# Nanobody variants against a Halobacteriales metal-binding protein

The target is a metal-binding protein from Halobacteriales.

Target sequence: MTDRHELVEDLYHHLEATASLPVATRPSQYLGEAQAIVGDARGAPEPVVEKRVSQAALLLSHVDETGSEEADEHVERAREVVDEVLSEVR

Starting nanobody, numbered sequentially along the chain: EVQLVESGGGLVQPGGSLTLSCAASGSTISSYFMAWYRQAPGKKRELVAGIYVGGIPAYMDSVKGRFTISRDNAKNSVYLQMNSLRAEDTAVYYCAAEPQEDPYTDYWGQGTLVTVSS

Here is the predicted structure of the unmutated complex.
Amino acid sequence: MTDRHELVEDLYHHLEATASLPVATRPSQYLGEAQAIVGDARGAPEPVVEKRVSQAALLLSHVDETGSEEADEHVERAREVVDEVLSEVR
Amino acid sequence: EVQLVESGGGLVQPGGSLTLSCAASGSTISSYFMAWYRQAPGKKRELVAGIYVGGIPAYMDSVKGRFTISRDNAKNSVYLQMNSLRAEDTAVYYCAAEPQEDPYTDYWGQGTLVTVSS
């Protein structure tokens, strides 16, 4: 069903959504960097997608609770999308 | 083009510490994602720690709290402080430079061996 381009867009939009939520300072730094990295992967060839999403995955592993329940749900969804992207490129 | 040279590997006992250094030349590394990878015998190379362009460090779960990555842009160098070393940390450690604007070009050092053994 979901192609790689659509998955990268979904990932980007979940990360983008956290930027407008009341997220604590440290999680905000990690999420902001992940958003920028995934943004560079939008519309990119598969090797770039795999590299950028892997870098974002490492950043997301440092985000436990954000201070915002809504942002926490976006982060959980982002992790699920990351796993799906990386399983399809492997 | 970037050239990377790792140093600081050696033999240590469990619980010991080592500091790995990665000296870069050819270009400044301030705009690069810099990382340490490791490869144990018979295993795939794995990402251990990264330091992102904005200075944010991130670590694989098994080394969180024990390893610290840092960047010194003035010395064009990256470091990995490894504390509380375990036998499973035994590997060849590689420094990598990954430019964000050139996603097809990664630069790698030759590696430095860390052996954790009684």

All structures and outcomes here are computed, with no affinity measurements to back them.

1. Gly54Thr, in the binder's CDR2, ranks better than the starting design. The glycine only grazes the target's Glu33, whereas threonine forms a hydrogen bond with it. The gain probably comes from having a side chain that can engage this helical glutamate. The variant becomes the reference, the best design so far, on which the next change is made and against which it is judged.

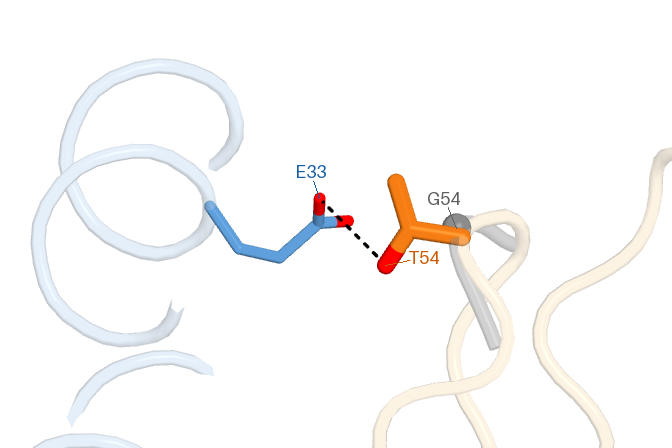
Gly54Thr beside target Glu33, with the old residue in gray, the new one in orange and the target in blue. Dashes in these pictures mark polar contacts in a single prediction; only those that persist from model to model count as bonds in the text.

2. Pro99Asp, in CDR3, leaves the ranking about the same. Proline and aspartate both sit at the edge of contact with the target's Arg52, and the added negative charge forms no salt bridge with it. The reference keeps its proline.

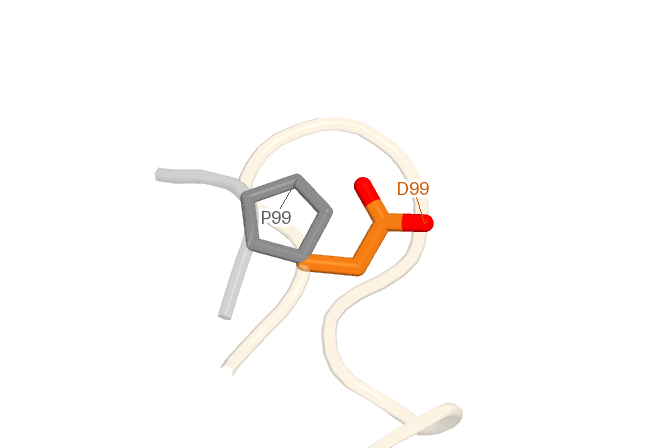
Pro99Asp, with no target residue near enough to be drawn.

3. Tyr52Phe and Glu98Asp together come out ahead in the prediction. In CDR2, Phe52 gives up the tyrosine's hydrogen bond to the backbone of target Gln55, but its ring still lies against Glu33, Ile37, Gln55 and Leu59. In CDR3, Asp98 keeps the glutamate's hydrogen bond to Gln55, rests against target Lys51 and forms salt bridges with both Lys51 and Arg52. The shorter acid may be better placed for that basic pair, although the two changes cannot be judged separately. Both are carried forward.

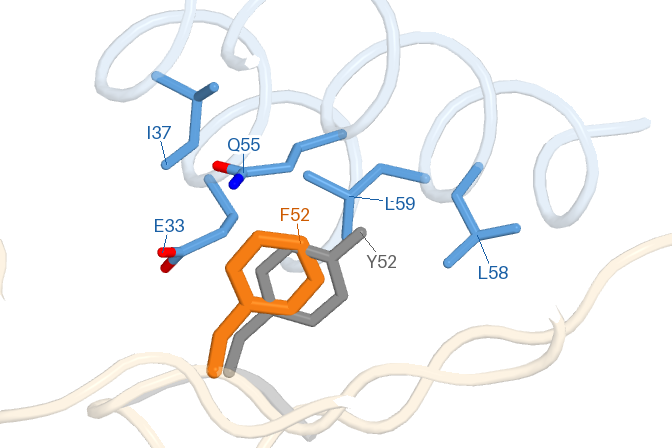
Tyr52Phe among target Glu33, Ile37, Gln55, Leu58 and Leu59.

4. Phe52Thr, Pro57Ile and Asp98Trp give a better predicted binder. Thr52 touches only Glu33 of the target patch that the ring covered, and Ile57 keeps the backbone hydrogen bond to target Tyr30. Trp98 trades the aspartate's salt bridges and hydrogen bond for packing against target Lys51 and Arg52, whose long side chains can suit an aromatic face. Elsewhere, binder Phe33, Leu47 and Ala58 gain contacts with target Ile37, Gln55 and His62 respectively, while binder Tyr59 and Lys64 let go of Ser61. Improved packing may outweigh the lost polar bonds, but no single change can take the credit. All three enter the reference.

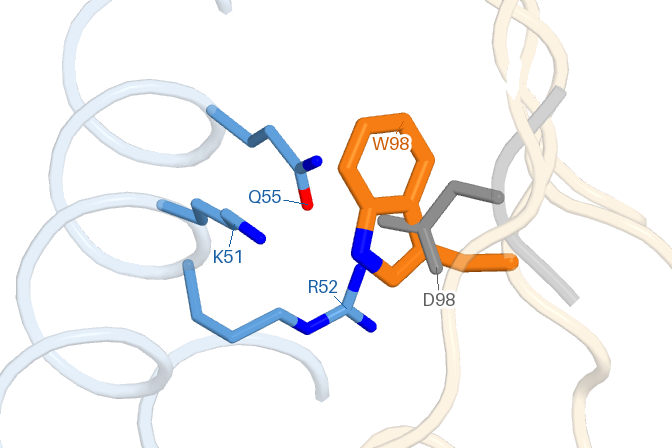
Asp98Trp with target Lys51, Arg52 and Gln55.

5. The combination of Gly50Tyr, Thr54Glu and Pro103Asn ranks far worse. Tyr50 reaches target Ile37 and Leu59, where glycine merely brushed Leu58. Asn103 stays against target Asp40 and adds hydrogen bonds to it and, through the backbone, to Arg52. Glu54, however, loses the bond to target Glu33 and puts one acid near another. Despite some gains elsewhere, binder Ala58 also leaves His62, and binder Trp98 leaves Lys51. Charge repulsion or crowding at position 50 could be responsible, and none of the changes is kept.

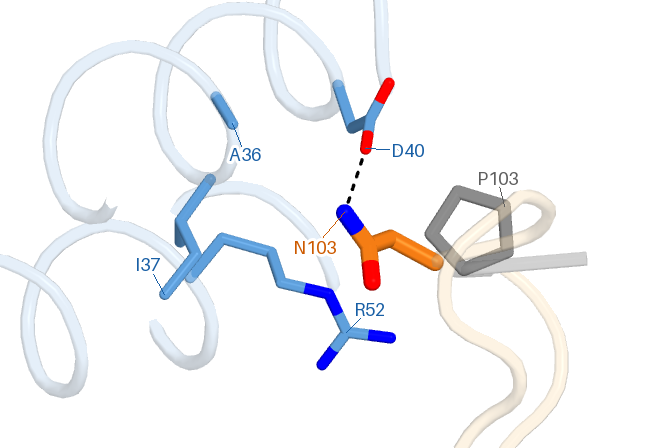
Pro103Asn with target Ala36, Ile37, Asp40 and Arg52.

6. Pro99Asp, tried again on the current reference, is expected to help. Neither residue makes a lasting contact with the target, so direct interactions do not explain the result. Around it, binder Trp98 moves from target Lys51 onto Ile37 and Asp40, framework Tyr37 gains a hydrogen bond to target Gln55, and binder Asp106 loses its salt bridge to Lys51. Removing proline's backbone constraint may let CDR3 seat the tryptophan differently, which would fit the lack of effect in round 2, before Trp98 was present. Asp99 joins the reference.

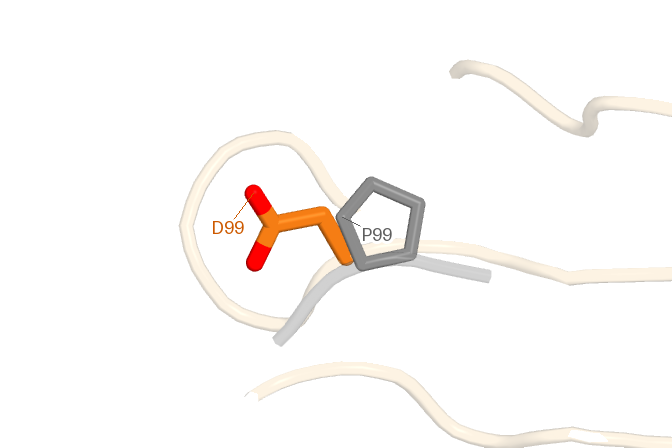
Pro99Asp in CDR3, with no target residue within drawing range.

7. With Phe33Glu, Tyr59Trp and Gln100Tyr, the design comes out far behind in the prediction. In the reference, binder Phe33 lies against target Ile37 and Gln55, the backbone of Tyr59 bonds to target His62, and Gln100 skims target Asp40. The variant cannot be placed reliably on the target, so there are no new contacts to interpret. Putting a charge where a ring met isoleucine is a plausible cost, but this round does not isolate it. The set is dropped.

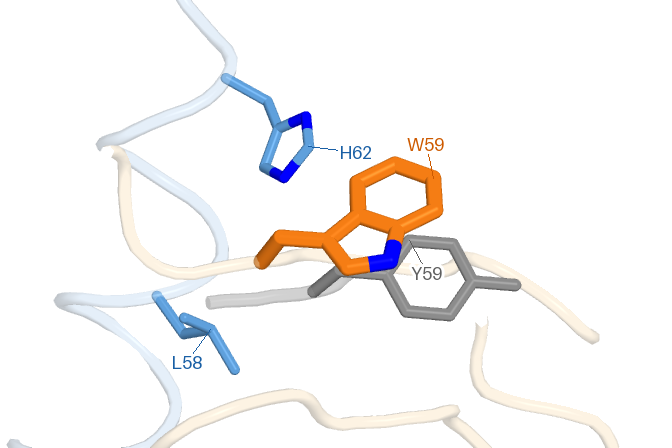
Tyr59Trp with target Leu58 and His62.

8. Thr54Arg makes no appreciable difference to the ranking. Arginine lies against target Glu33 without the threonine's hydrogen bond, and no salt bridge appears despite the opposite charges. The position seems to accept more than one way of meeting that glutamate. Thr54 stays.

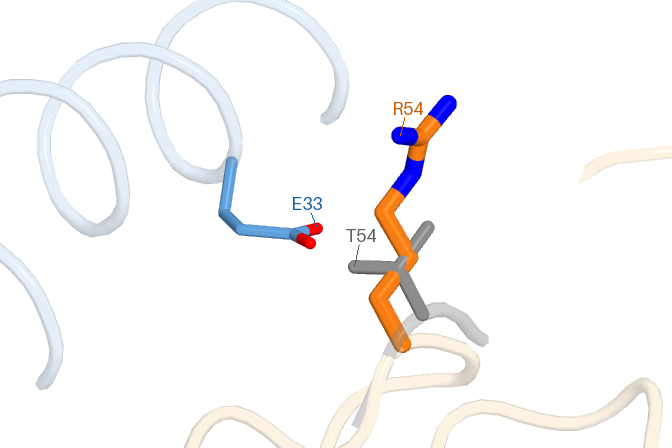
Thr54Arg next to target Glu33.

9. Ala58Ile, in CDR2, makes a much poorer predicted binder. Isoleucine touches the same target residues as alanine: Leu58, Leu59 and His62. Farther away, binder Tyr37 and Trp98 lose their hydrogen bonds to Gln55 and binder Tyr104 loses its bond to the Arg42 backbone, although Asp106 regains the salt bridge to target Lys51. A methyl group probably fills the space against this helix already, so extra bulk disturbs the fit elsewhere. Alanine is retained.

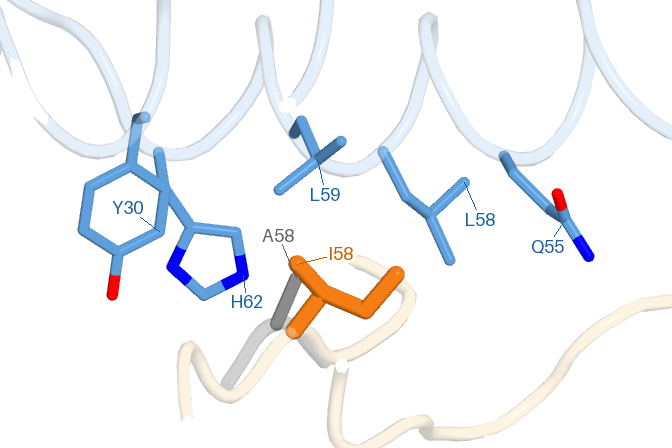
Ala58Ile among target Tyr30, Gln55, Leu58, Leu59 and His62.

10. Trp98His ranks worse. The reference tryptophan spans target Ile37, Asp40, Arg52 and Gln55 and forms a hydrogen bond with Gln55, while histidine rests only on Lys51. Binder Tyr37, Pro103 and Tyr104 also lose hydrogen bonds, though Asp99 and Asp106 gain polar contacts. The smaller ring apparently cannot bridge the two target helices as the indole does, and the reference keeps Trp98.

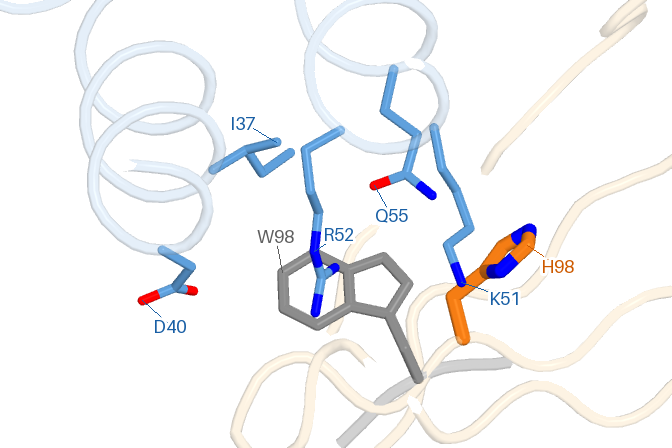
Trp98His with target Ile37, Asp40, Lys51, Arg52 and Gln55.

11. Thr52Leu is expected to hurt considerably. Threonine touches target Glu33 and Leu59, but leucine holds only Leu59, and the whole binder shifts. Binder Phe33 moves from target Ile37 to Leu58, while framework Tyr37 and Leu47 both lose Gln55. Size alone is an incomplete explanation, since earlier designs housed aromatic rings here. Leucine's shape may simply be a poor match for the interface as it is now arranged. The change is discarded.

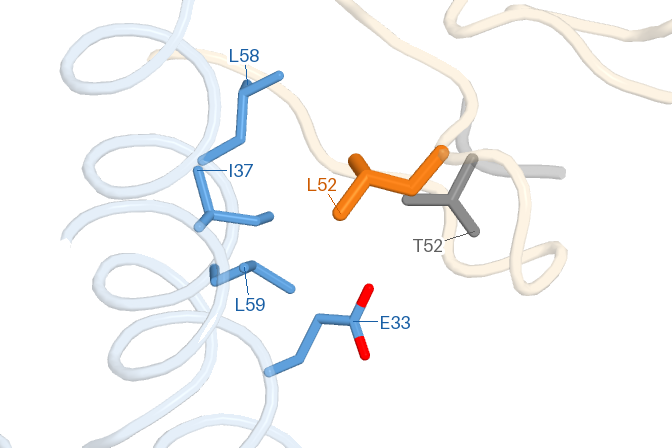
Thr52Leu with target Glu33, Ile37, Leu58 and Leu59, the old binder superimposed on the new pose.

12. Ala58Met paired with Trp98Glu ranks far worse. Met58 keeps target Leu58 and Leu59 but loses His62. Glu98 forms a salt bridge with target Arg52 and still bonds to Gln55, yet lacks the tryptophan's broad packing. Binder Pro103 slips from Asp40 and Arg52 toward Val48, and Tyr104 loses its bond to the target's Arg42 backbone. Rounds 9 and 10 suggest that both positions could contribute, and neither change is kept.

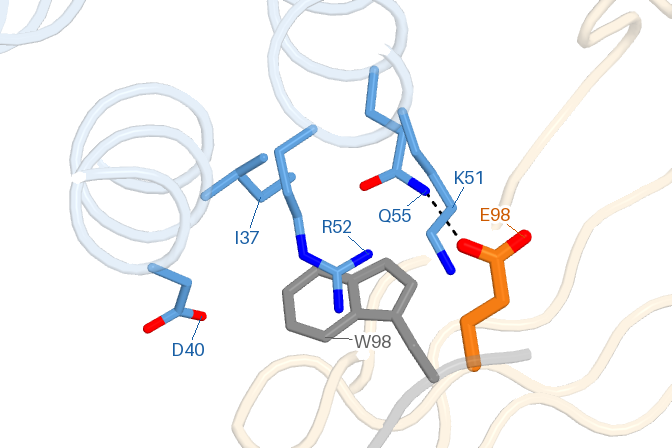
Trp98Glu with target Ile37, Asp40, Lys51, Arg52 and Gln55.

13. Thr52Val comes out behind in the prediction. Valine has nearly the shape of threonine, with a methyl in place of the hydroxyl, and it keeps target Glu33 while losing Leu59. Across the interface, binder Tyr104 loses its hydrogen bonds to the backbone of Arg42, Gly43 and Ala44, and framework Lys44 gains one to the backbone of target Val89. The hydroxyl may be a better neighbor for Glu33, though the local contacts do not explain the distant losses. Thr52 remains.

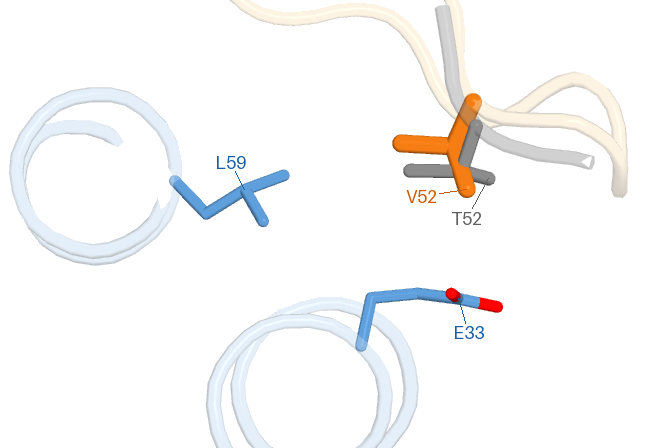
Thr52Val with target Glu33 and Leu59.

14. Tyr104Asn, in CDR3, yields a poorer predicted binder. Tyrosine bonds to the backbone of the target loop at Arg42, Gly43 and Ala44, and lies against Ala44, Pro45 and Val48. Asparagine retains only the packing with Pro45 and Val48. Although polar, it is probably too short to reach the same backbone groups, and the reference is unchanged.

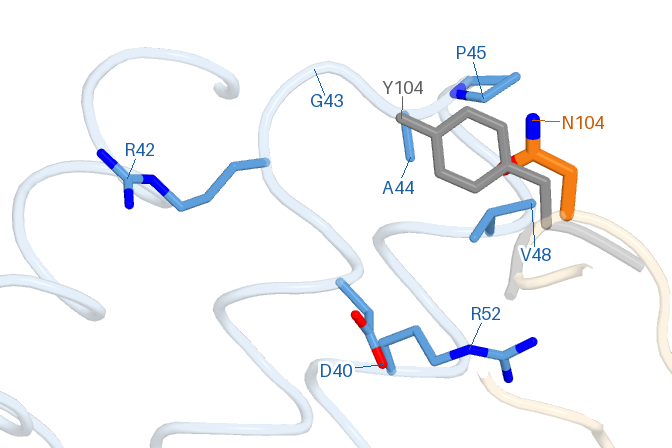
Tyr104Asn with target Asp40, Arg42, Gly43, Ala44, Pro45, Val48 and Arg52.

15. Ala58Leu ranks far worse. The binder's alanine nestles against target Leu58, Leu59 and His62, whereas the leucine variant has no dependable modelled position on the target. Its contacts therefore cannot be read, but the result agrees with the isoleucine and methionine variants in suggesting very little spare room. Ala58 stays.

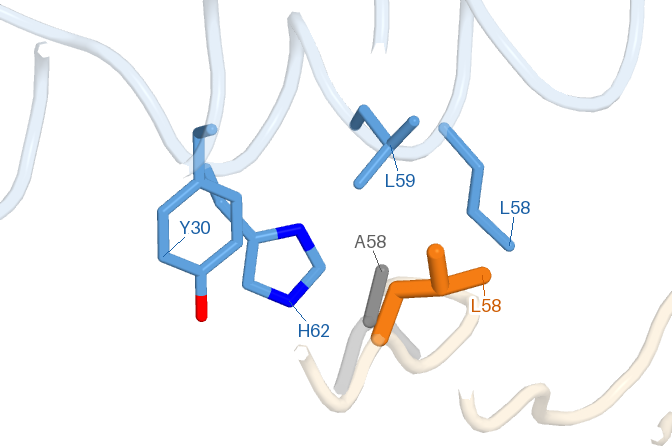
Ala58Leu with target Tyr30, Leu58, Leu59 and His62.

16. Together, Trp98Glu and Tyr104Phe are expected to hurt a great deal. Glu98 keeps the hydrogen bond to target Gln55 but packs only against Lys51. Phe104 still touches target Pro45 and Val48 but, lacking the hydroxyl, makes none of the bonds to the loop backbone. Binder Tyr37 and Pro103 lose contacts too, which gains at Thr52, Thr54 and Lys64 do not appear to offset. Two CDR3 anchors are probably weakened at once, in unknown proportions, and the pair is dropped.

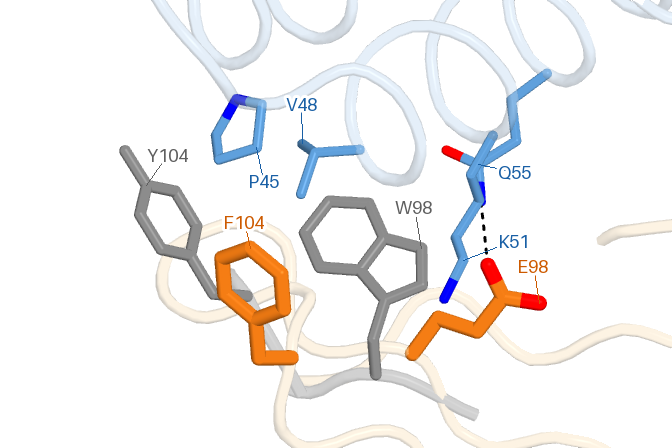
Tyr104Phe and Trp98Glu with target Pro45, Val48, Lys51 and Gln55, the old binder superimposed on the new pose.

17. Tyr59Trp with Asp106Tyr comes out far behind in the prediction. Trp59 preserves the backbone hydrogen bond to target His62 and adds packing against it. Asp106 had touched target Lys51 and formed a salt bridge with Arg52, whereas Tyr106 finds no stable partner. Binder Trp98 also retreats from Ile37 and Asp40 to Lys51, and binder Lys64 stops packing against His62. Losing the acid beside a basic patch is a plausible cause, but Trp59 is never tested alone and may share the responsibility. Neither change is adopted.

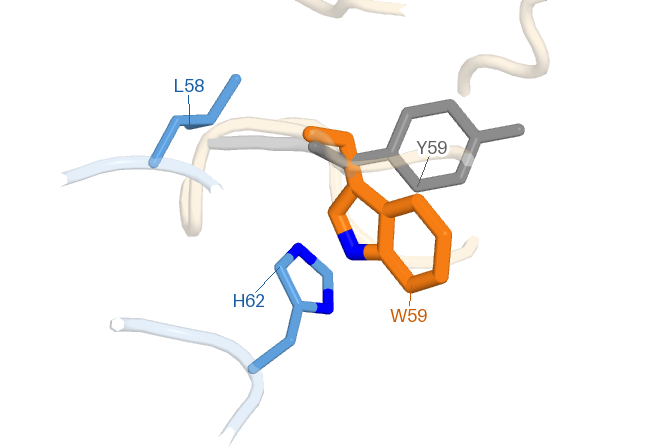
Tyr59Trp beside target Leu58 and His62.

The best design overall is the reference established in round 6, which ranks far better than the start and has a confidently predicted interface. Relative to the starting nanobody, it carries Tyr52Thr, Gly54Thr, Pro57Ile, Glu98Trp and Pro99Asp.

Final sequence: EVQLVESGGGLVQPGGSLTLSCAASGSTISSYFMAWYRQAPGKKRELVAGITVTGIIAYMDSVKGRFTISRDNAKNSVYLQMNSLRAEDTAVYYCAAWDQEDPYTDYWGQGTLVTVSS

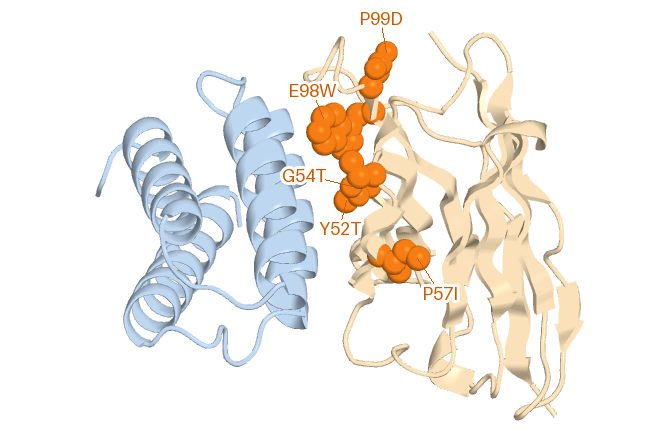
The final complex, with the target in pale blue, the binder in pale orange and the side chains that differ from the start as orange spheres.

Against this target, the predictions favor compact side chains at key points where CDR2 meets the helices. Binder position 58 does best as alanine against target Leu58, Leu59 and His62. Position 52 prefers threonine to valine or leucine, and position 54 benefits from a side chain that engages target Glu33, with threonine and arginine about equal. Binder residues 57 and 59 contribute backbone hydrogen bonds, Ile56 covers target Gln29, Tyr30 and Glu33, and binder Phe33, Tyr37 and Leu47 gather around target Gln55.

In CDR3, the predictions favor large aromatics that can also form hydrogen bonds: Trp98 across the two helices, and Tyr104 at the target's Arg42 to Ala44 loop. With Trp98 present, aspartate is preferred to proline at 99, and binder Asp106 supplies an acid beside target Lys51 and Arg52. The clearest things to avoid are extra bulk at 58, an aliphatic replacement for Thr52 and smaller residues at 98 or 104. Acids at 33 or 54 and the loss of Asp106 also look unfavorable, though that evidence comes only from combined changes.